# Design review of a nanobody against a DUF4157 protein

The starting design was a nanobody (VHH) that sat against a largely helical face of its target, a DUF4157 domain-containing protein from Bacteroidota. Every structure and binding outcome described here came from computation, and none was measured at the bench.

Target sequence: MNTIRCRIKENSRLARLAAWKLKGSGAAIVFGNVIHLYGVSRGDFLANVPWVRHEVCHVKQYRKYGFWRFLWLYVAQWTRVGYRNISFEKEARLAERNAHELDGVEIT

Starting binder sequence: QVQLVESGGGLVQAGGSLRLSCAASGFTFSDYSMNWFRRAPGKEREFVAAISESGSFTFYTDSVQGRFTISRDHAKNTVSLQMNSLRPEDTAVYYCAALLNEDGRTIRYWGQGTRVTVSA

Folding the sequences together gives this model.
């Protein structure tokens, strides 16, 4: 089984923009295999295992669909059904409680 | 009533070892991921280690990777932190925490802490 490798980037400008749009003080946004953080440290993120599972689910979605195709599918759904009902976000919320979500995953 | 009680802190020379323990009660232990945090004098609380509900995943802050080991015992409802190759910069009050995400809410409990002092 191939290991899924992803990286964390703290103090990300991309995650800052996401936090502004979502009216939160801290945010994570995934592009490809990089989990971008704003307003939360790497340690505070990693301490929240369900949150780690949520974002790793998005890394897997990028791998499944390809980077640009996933972005297009995500945006297309967002405009049609709203953020809360995006199928990829529903999948990620289910992943929060999946004890096996991090199997074969390395986070650096 | 929820309780997290840390023990095992103390004074140790650099290069030495300590094992911290955290006894949990008042909640379903197996539903919670467990954390260790620490607060050094004059500094903010920082993440040390996390362990998933089943114990199958662990995460560590970079400065302790390879030296500290987090583990949990479901029979005793305890989480432990084995600290090896201790350095003076590991001097801090160590806190146990329990975390569960439920319906978009984070439920988090904290212990009162145990003091670790590492002398040069």
């Amino acid at each position: 089984m191939n290991t899924i490798r992803c990286r964390i980037k703290e103090n990300s400008r991309l995650a800052r923009l996401a936090a502004w749009k979502l009216k939160g003080s801290g945010a994570a946004i995934v592009f490809g295999n990089v989990i971008h953080l704003y307003g939360v440290s790497r340690g505070d993120f990693l301490a929240n295992v369900p949150w780690v599972r949520h974002e790793v689910c998005h890394v897997k979605q990028y791998r499944k669909y390809g980077f640009w195709r996933f972005l297009w599918l995500y945006v297309a759904q967002w405009t049609r059904v709203g953020y809360r009902n995006i199928s990829f976000e529903k999948e990620a919320r289910l992943a929060e409680r999946n004890a096996h979500e991090l199997d074969g995953v390395e986070i650096t | 009533q929820v309780q997290l009680v840390e023990s095992g802190g103390g004074l140790v020379q650099a290069g030495g070892s300590l094992r911290l323990s955290c006894a949990a009660s008042g909640f379903t232990f197996s539903d919670y991921s467990m954390n260790w945090f620490r607060r050094a004098p004059g500094k903010e609380r920082e993440f040390v280690a996390a362990i998933s509900e089943s114990g199958s995943f662990t995460f560590y802050t970079d400065s302790v990777q390879g030296r500290f080991t987090i583990s949990r015992d479901h029979a005793k409802n305890t989480v432990s932190l084995q600290m090896n190759s201790l350095r003076p910069e590991d001097t801090a009050v160590y806190y146990c925490a329990a975390l569960l995400n439920e319906d978009g809410r984070t439920i988090r409990y904290w212990g009162q802490g145990t003091r670790v002092t590492v002398s040069a």

Numbering runs sequentially along each chain, without an antibody scheme.

The binder's N35 in CDR1 hydrogen-bonded to the backbone of target A47, which also lay against framework residues F37 and F47. Nearby, binder S33 touched target V49. In CDR2, E53 formed a salt bridge with target R53, F57 rested on target L102, and F59 covered a hydrophobic patch of target L46, V52, L102 and I107. In CDR3, L99 and N101 met target N48 and P50.

## 1. N35Y and L99T

With N35Y and L99T, the binder was predicted to hold the target far less firmly. The mutant could not be placed reliably, so its contacts were unknown. Tyrosine may have crowded target A47 where asparagine had bonded, while threonine offered less nonpolar surface to target P50. Either could have been responsible, and the start remained the working design.

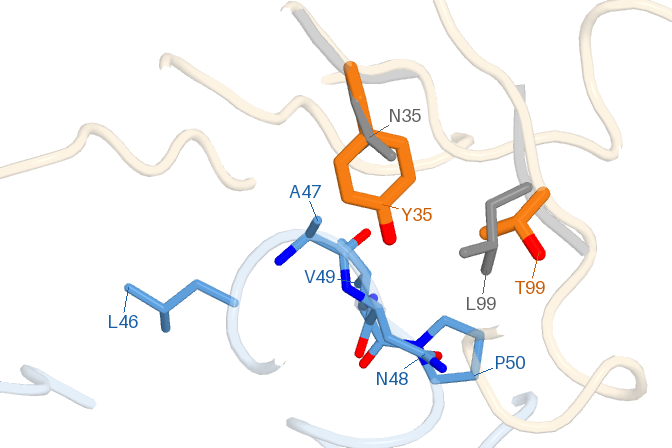
N35Y and L99T overlaid on the earlier pose near target A47, N48 and P50, with old side chains gray, new ones orange and target residues blue. These views use one predicted model apiece and draw its polar contacts as dashes; the text counts only contacts that most of the models share.

## 2. T106R

Checked in silico, T106R looked like a large downgrade. This CDR3 threonine had only grazed target N48, yet arginine left no dependable binding arrangement. A long, charged side chain may have been hard to accommodate there, even though the original contact was light.

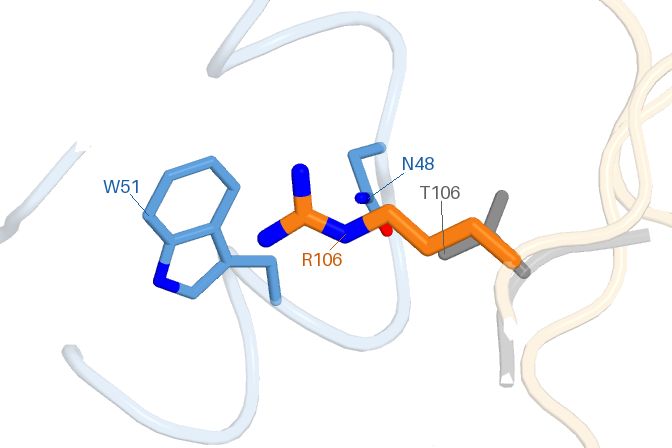
T106R beside target N48 and W51.

## 3. N35Q and F57R

For N35Q with F57R, predicted binding moved sharply downward, and no clear complex emerged. Glutamine kept the amide but may have been too long for the bond to the target's A47 backbone. Arginine put a charge where a ring had lain on nonpolar target L102, another plausible cost.

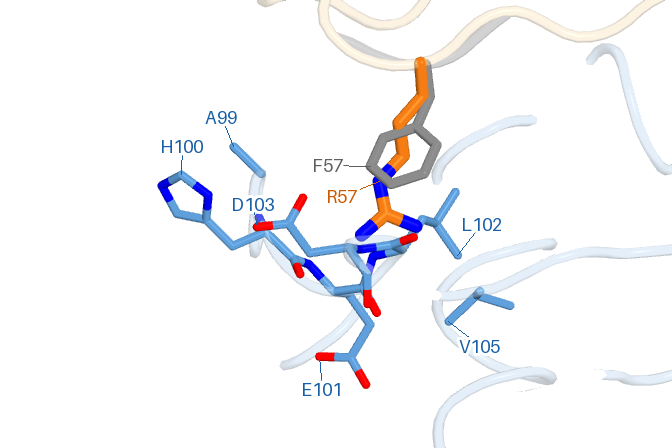
F57R overlaid on the earlier pose near target L102, D103 and V105.

## 4. N35F and F57V

With N35F and F57V, the modelled hold on the target was much weaker, and the binder's position became uncertain. A phenylalanine side chain could not hydrogen-bond to target A47, and valine had less reach toward target L102. The pairing left their separate effects unresolved.

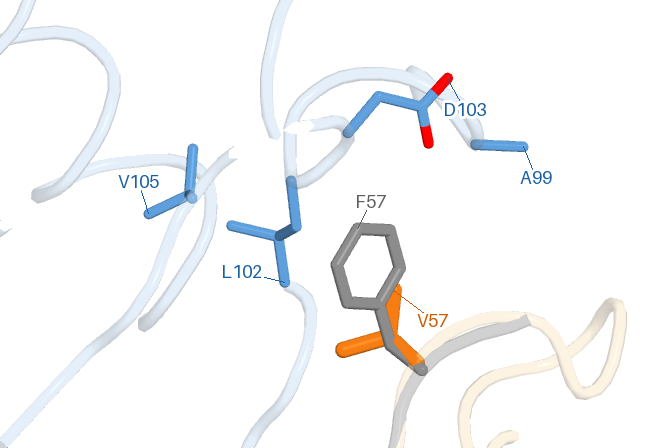
F57V overlaid on the earlier pose near target A99, L102 and V105.

## 5. N101S

In silico, N101S looked like a wash. Serine gave up the hydrogen bond to target N48, made one to target E96 and stayed against target P50. One polar contact apparently paid for the other, and the substitution was not carried forward.

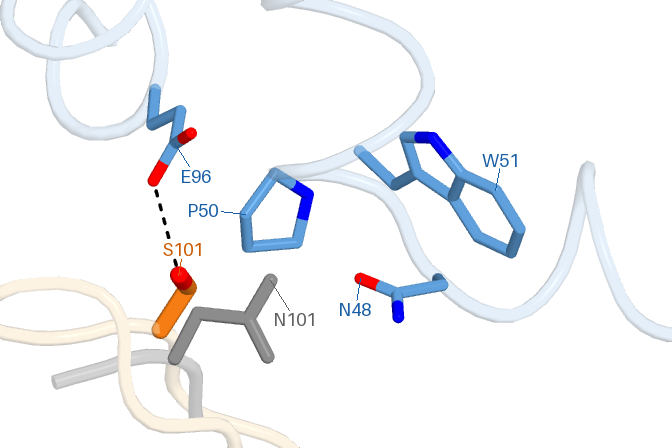
N101S among target N48, P50, W51 and E96.

## 6. N35D and T106N

The direction of predicted binding for N35D with T106N was downward. Neither new side chain could be located with confidence. Aspartate lacked the amide that had probably donated a hydrogen bond to target A47, although altering the light touch of binder T106 on target N48 may also have mattered.

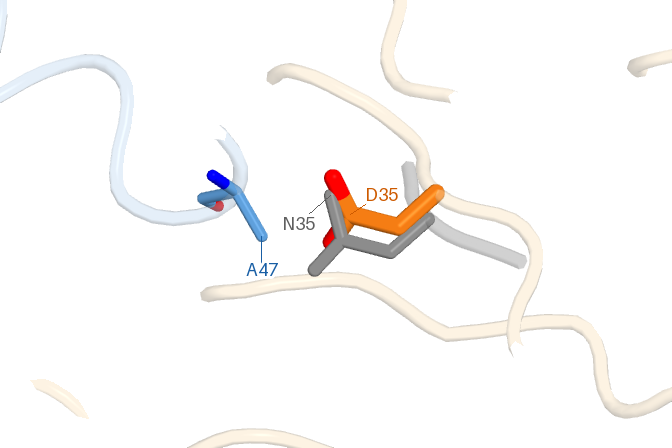
N35D beside target A47.

## 7. E102T

With E102T, the binder was predicted to hold the target about as firmly as before. The CDR3 glutamate had only brushed target R97, and threonine made no lasting contact. The opposite charges seemed to have contributed little, and the working design stayed unchanged.

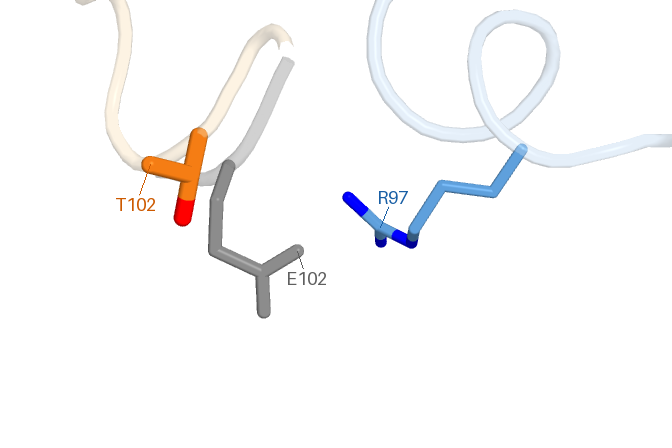
E102T near target R97.

## 8. S52D

Checked by computation, S52D looked like an upgrade. Serine had scarcely reached target V49 and R53, whereas aspartate formed a salt bridge with that arginine. Alongside binder E53, it presented an acidic stretch of CDR2 to a positive charge on the target helix, which probably explained the gain. S52D entered the working design.

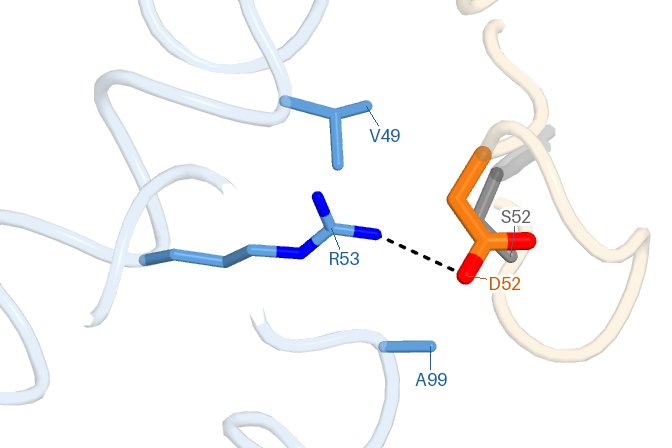
S52D with target V49, R53 and A99.

## 9. N101M

For N101M, predicted binding showed no clear movement. Methionine lost the hydrogen bond to target N48 but lay against target W51 as well as P50. Elsewhere, binder F59 lost a contact with target V49 that it made in the working design. Gains and losses may have cancelled, and the binder kept N101.

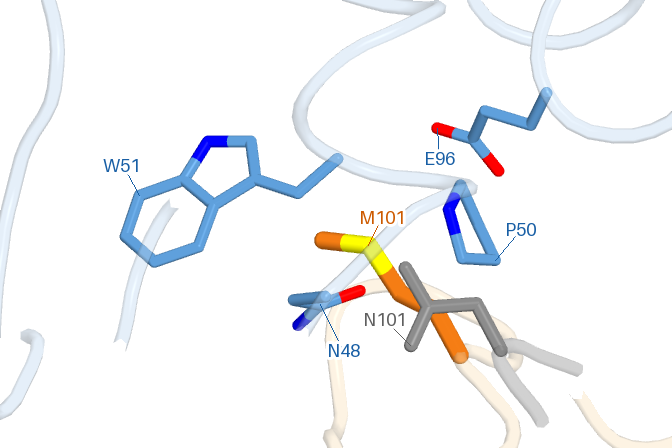
N101M among target N48, P50, W51 and E96.

## 10. L99I

With L99I, the binder was expected to hold the target less firmly. Leucine had spanned target N48 and P50, but isoleucine reached only N48. The side chains were equal in size, so branching closer to the backbone probably gave a poorer fit. Leucine stayed.

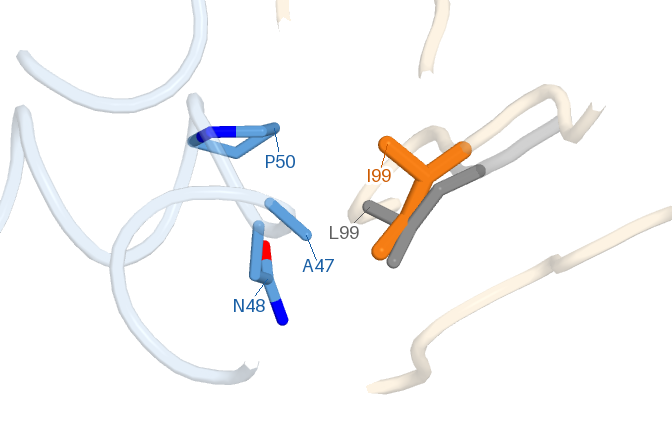
L99I beside target A47, N48 and P50.

## 11. S54Y and L100Y

In silico, S54Y with L100Y looked like a large upgrade. Neither original residue had made steady contact with the target. Binder Y54 now lay against target R53, R97 and A99 and hydrogen-bonded to the R97 backbone, a role suited to a broad ring with a polar tip. Binder Y100 still found no regular partner. The contacts pointed toward Y54, but neither substitution was tested alone, and Y100 might have helped shape CDR3. Both joined the working design.

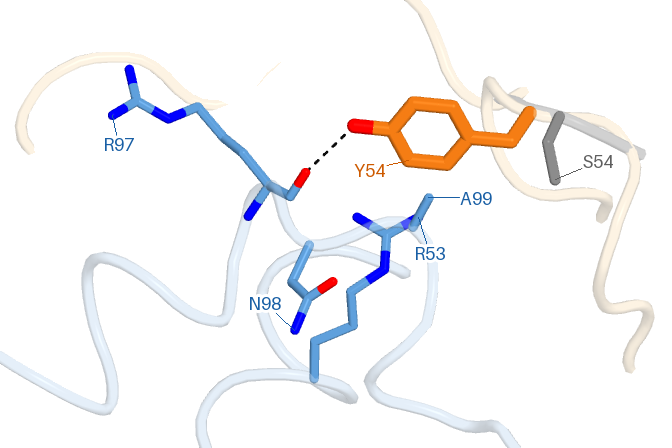
S54Y with target R53, R97, N98 and A99.

## 12. S33R and N35F

Predicted binding fell steeply with S33R and N35F, and the mutant had no trustworthy placement. Both substitutions added bulk where small binder residues had fitted against target V49 and A47. Crowding and loss of the backbone hydrogen bond were plausible causes.

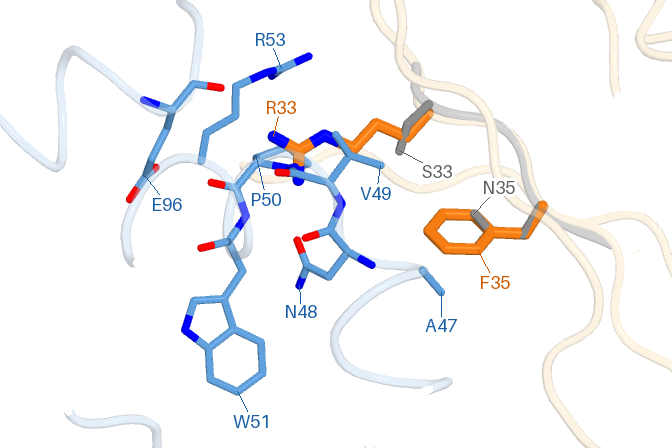
S33R and N35F overlaid on the earlier pose near target A47, V49 and R53.

## 13. N35V and F59M

With N35V and F59M, the computed grip on the target was far weaker. Valine still touched target A47 but lacked the hydrogen bond. Methionine kept target L46 and lost V49, L102 and I107. Binder S33, F47 and Y54 also lost contact with target V49, L46 and R53, respectively, although binder F57 picked up target V49. The pair appeared to have unsettled the wider interface.

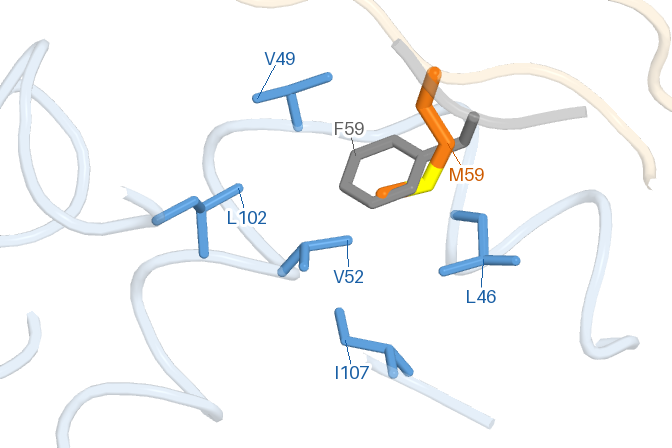
F59M facing target L46, V49, V52, L102 and I107.

## 14. Y54R and F59L

On computation, Y54R with F59L looked like a severe downgrade, with no reliable bound structure to inspect. Arginine brought positive charge to a site where tyrosine had lain against target R53 and R97, so repulsion was possible. Leucine may also have underfilled the target's hydrophobic patch.

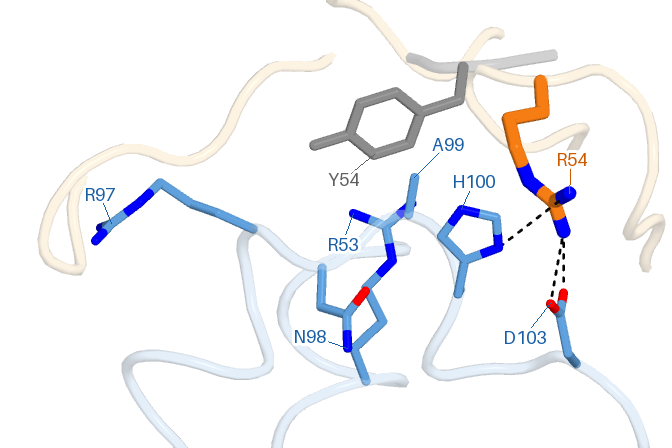
Y54R near target R53, R97 and A99.

## 15. E53L and F59L

For E53L with F59L, the predicted direction was strongly downward, and the binding geometry was unresolved. Leucine could neither replace the glutamate's salt bridge to target R53 nor offer a flat ring to the target patch around L46. F59L had now appeared in two poor mutants, which made it suspect without isolating it.

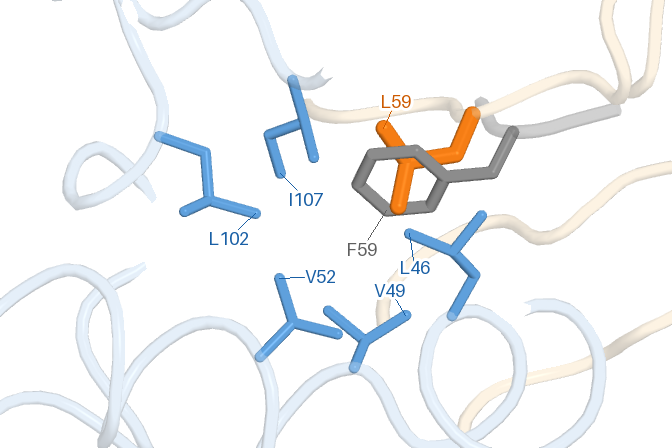
F59L facing target L46, V49, V52, L102 and I107.

## 16. F57T and N101M

With F57T and N101M, the binder was predicted to hold the target more firmly. Threonine stayed on target L102 but no longer touched target D103. Methionine gave up the bond to target N48 and lay across target P50, W51 and E96, while binder F59 added target V52 to its contacts.

N101M alone had been neutral before S54Y and L100Y arrived. The gain could therefore have come from the smaller T57 letting F59 settle, from methionine fitting the newer background, or from both. Both substitutions were carried forward.

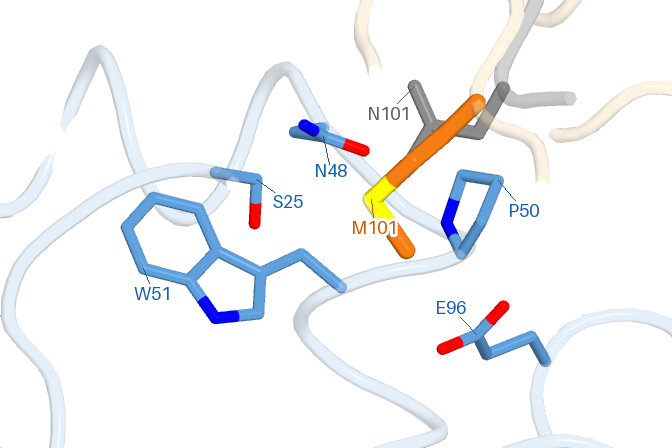
N101M with target N48, P50, W51 and E96.

## 17. F59Y

Checked in silico, F59Y looked like a large downgrade. Phenylalanine had nestled among target L46, V49, V52, L102 and I107, but the tyrosine mutant yielded no convincing complex. The added hydroxyl probably lacked room or a hydrogen-bond partner in those nonpolar surroundings.

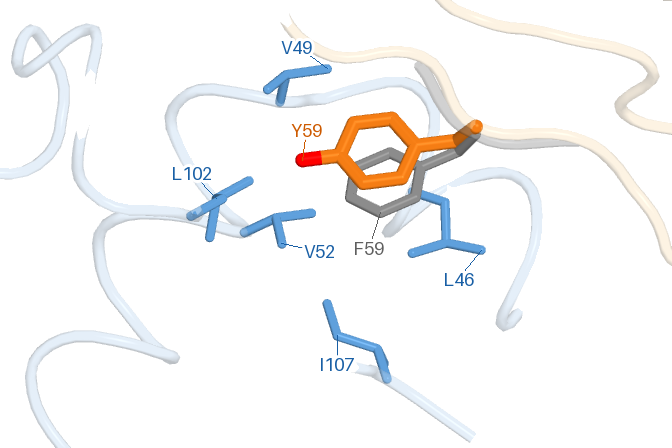
F59Y overlaid on the earlier pose among target L46, V49, V52, L102 and I107.

## The best design

Mutant 16 was the best overall, carrying S52D, S54Y, F57T, L100Y and N101M. It was predicted to bind far better than the start, and its interface was modelled with confidence.

Final binder sequence: QVQLVESGGGLVQAGGSLRLSCAASGFTFSDYSMNWFRRAPGKEREFVAAIDEYGSTTFYTDSVQGRFTISRDHAKNTVSLQMNSLRPEDTAVYYCAALYMEDGRTIRYWGQGTRVTVSA

Some unchanged CDR3 residues also sat differently. Binder D103 formed a salt bridge with target R84, binder T106 hydrogen-bonded to target N48, and binder L99 touched target N48 but no longer P50.

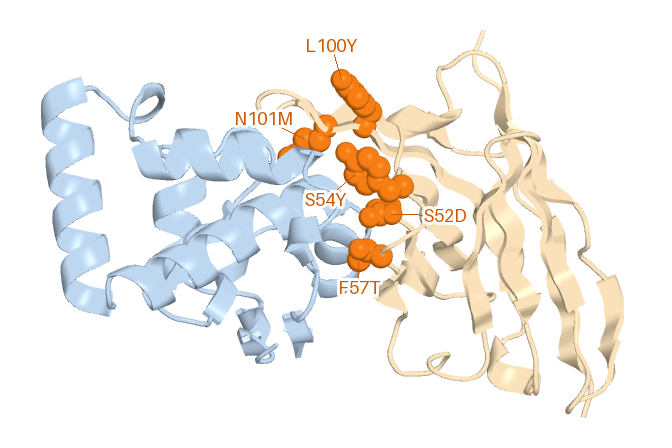
The final complex, with the target pale blue, the binder pale orange and side chains that differ from the start as orange spheres.

## What this target wants from a binder

The predictions favored a hydrophobic center bordered by polar contacts. Binder position 59 did best as phenylalanine on the target patch of L46, V49, V52, L102 and I107. Binder position 35 did best as asparagine, bonded to the backbone of target A47 beside the untested framework residues F37 and F47. Every mutant that replaced N35 fared worse, although each carried a second substitution.

Around target R53 and R97, the predictions favored acidic side chains at binder positions 52 and 53 and tyrosine at 54, introduced together with Y100. They also preferred leucine at binder position 99 and the pairing of T57 with M101. Binder positions 101 and 102 tolerated the single substitutions tried.

The clearest substitutions to avoid, each predicted to weaken binding alone, were F59Y, T106R and, less severely, L99I. Paired mutants argued more tentatively against bulk at binder positions 33 and 35, arginine at 54 or 57, loss of the acid at 53, and aliphatic replacements for the ring at 59.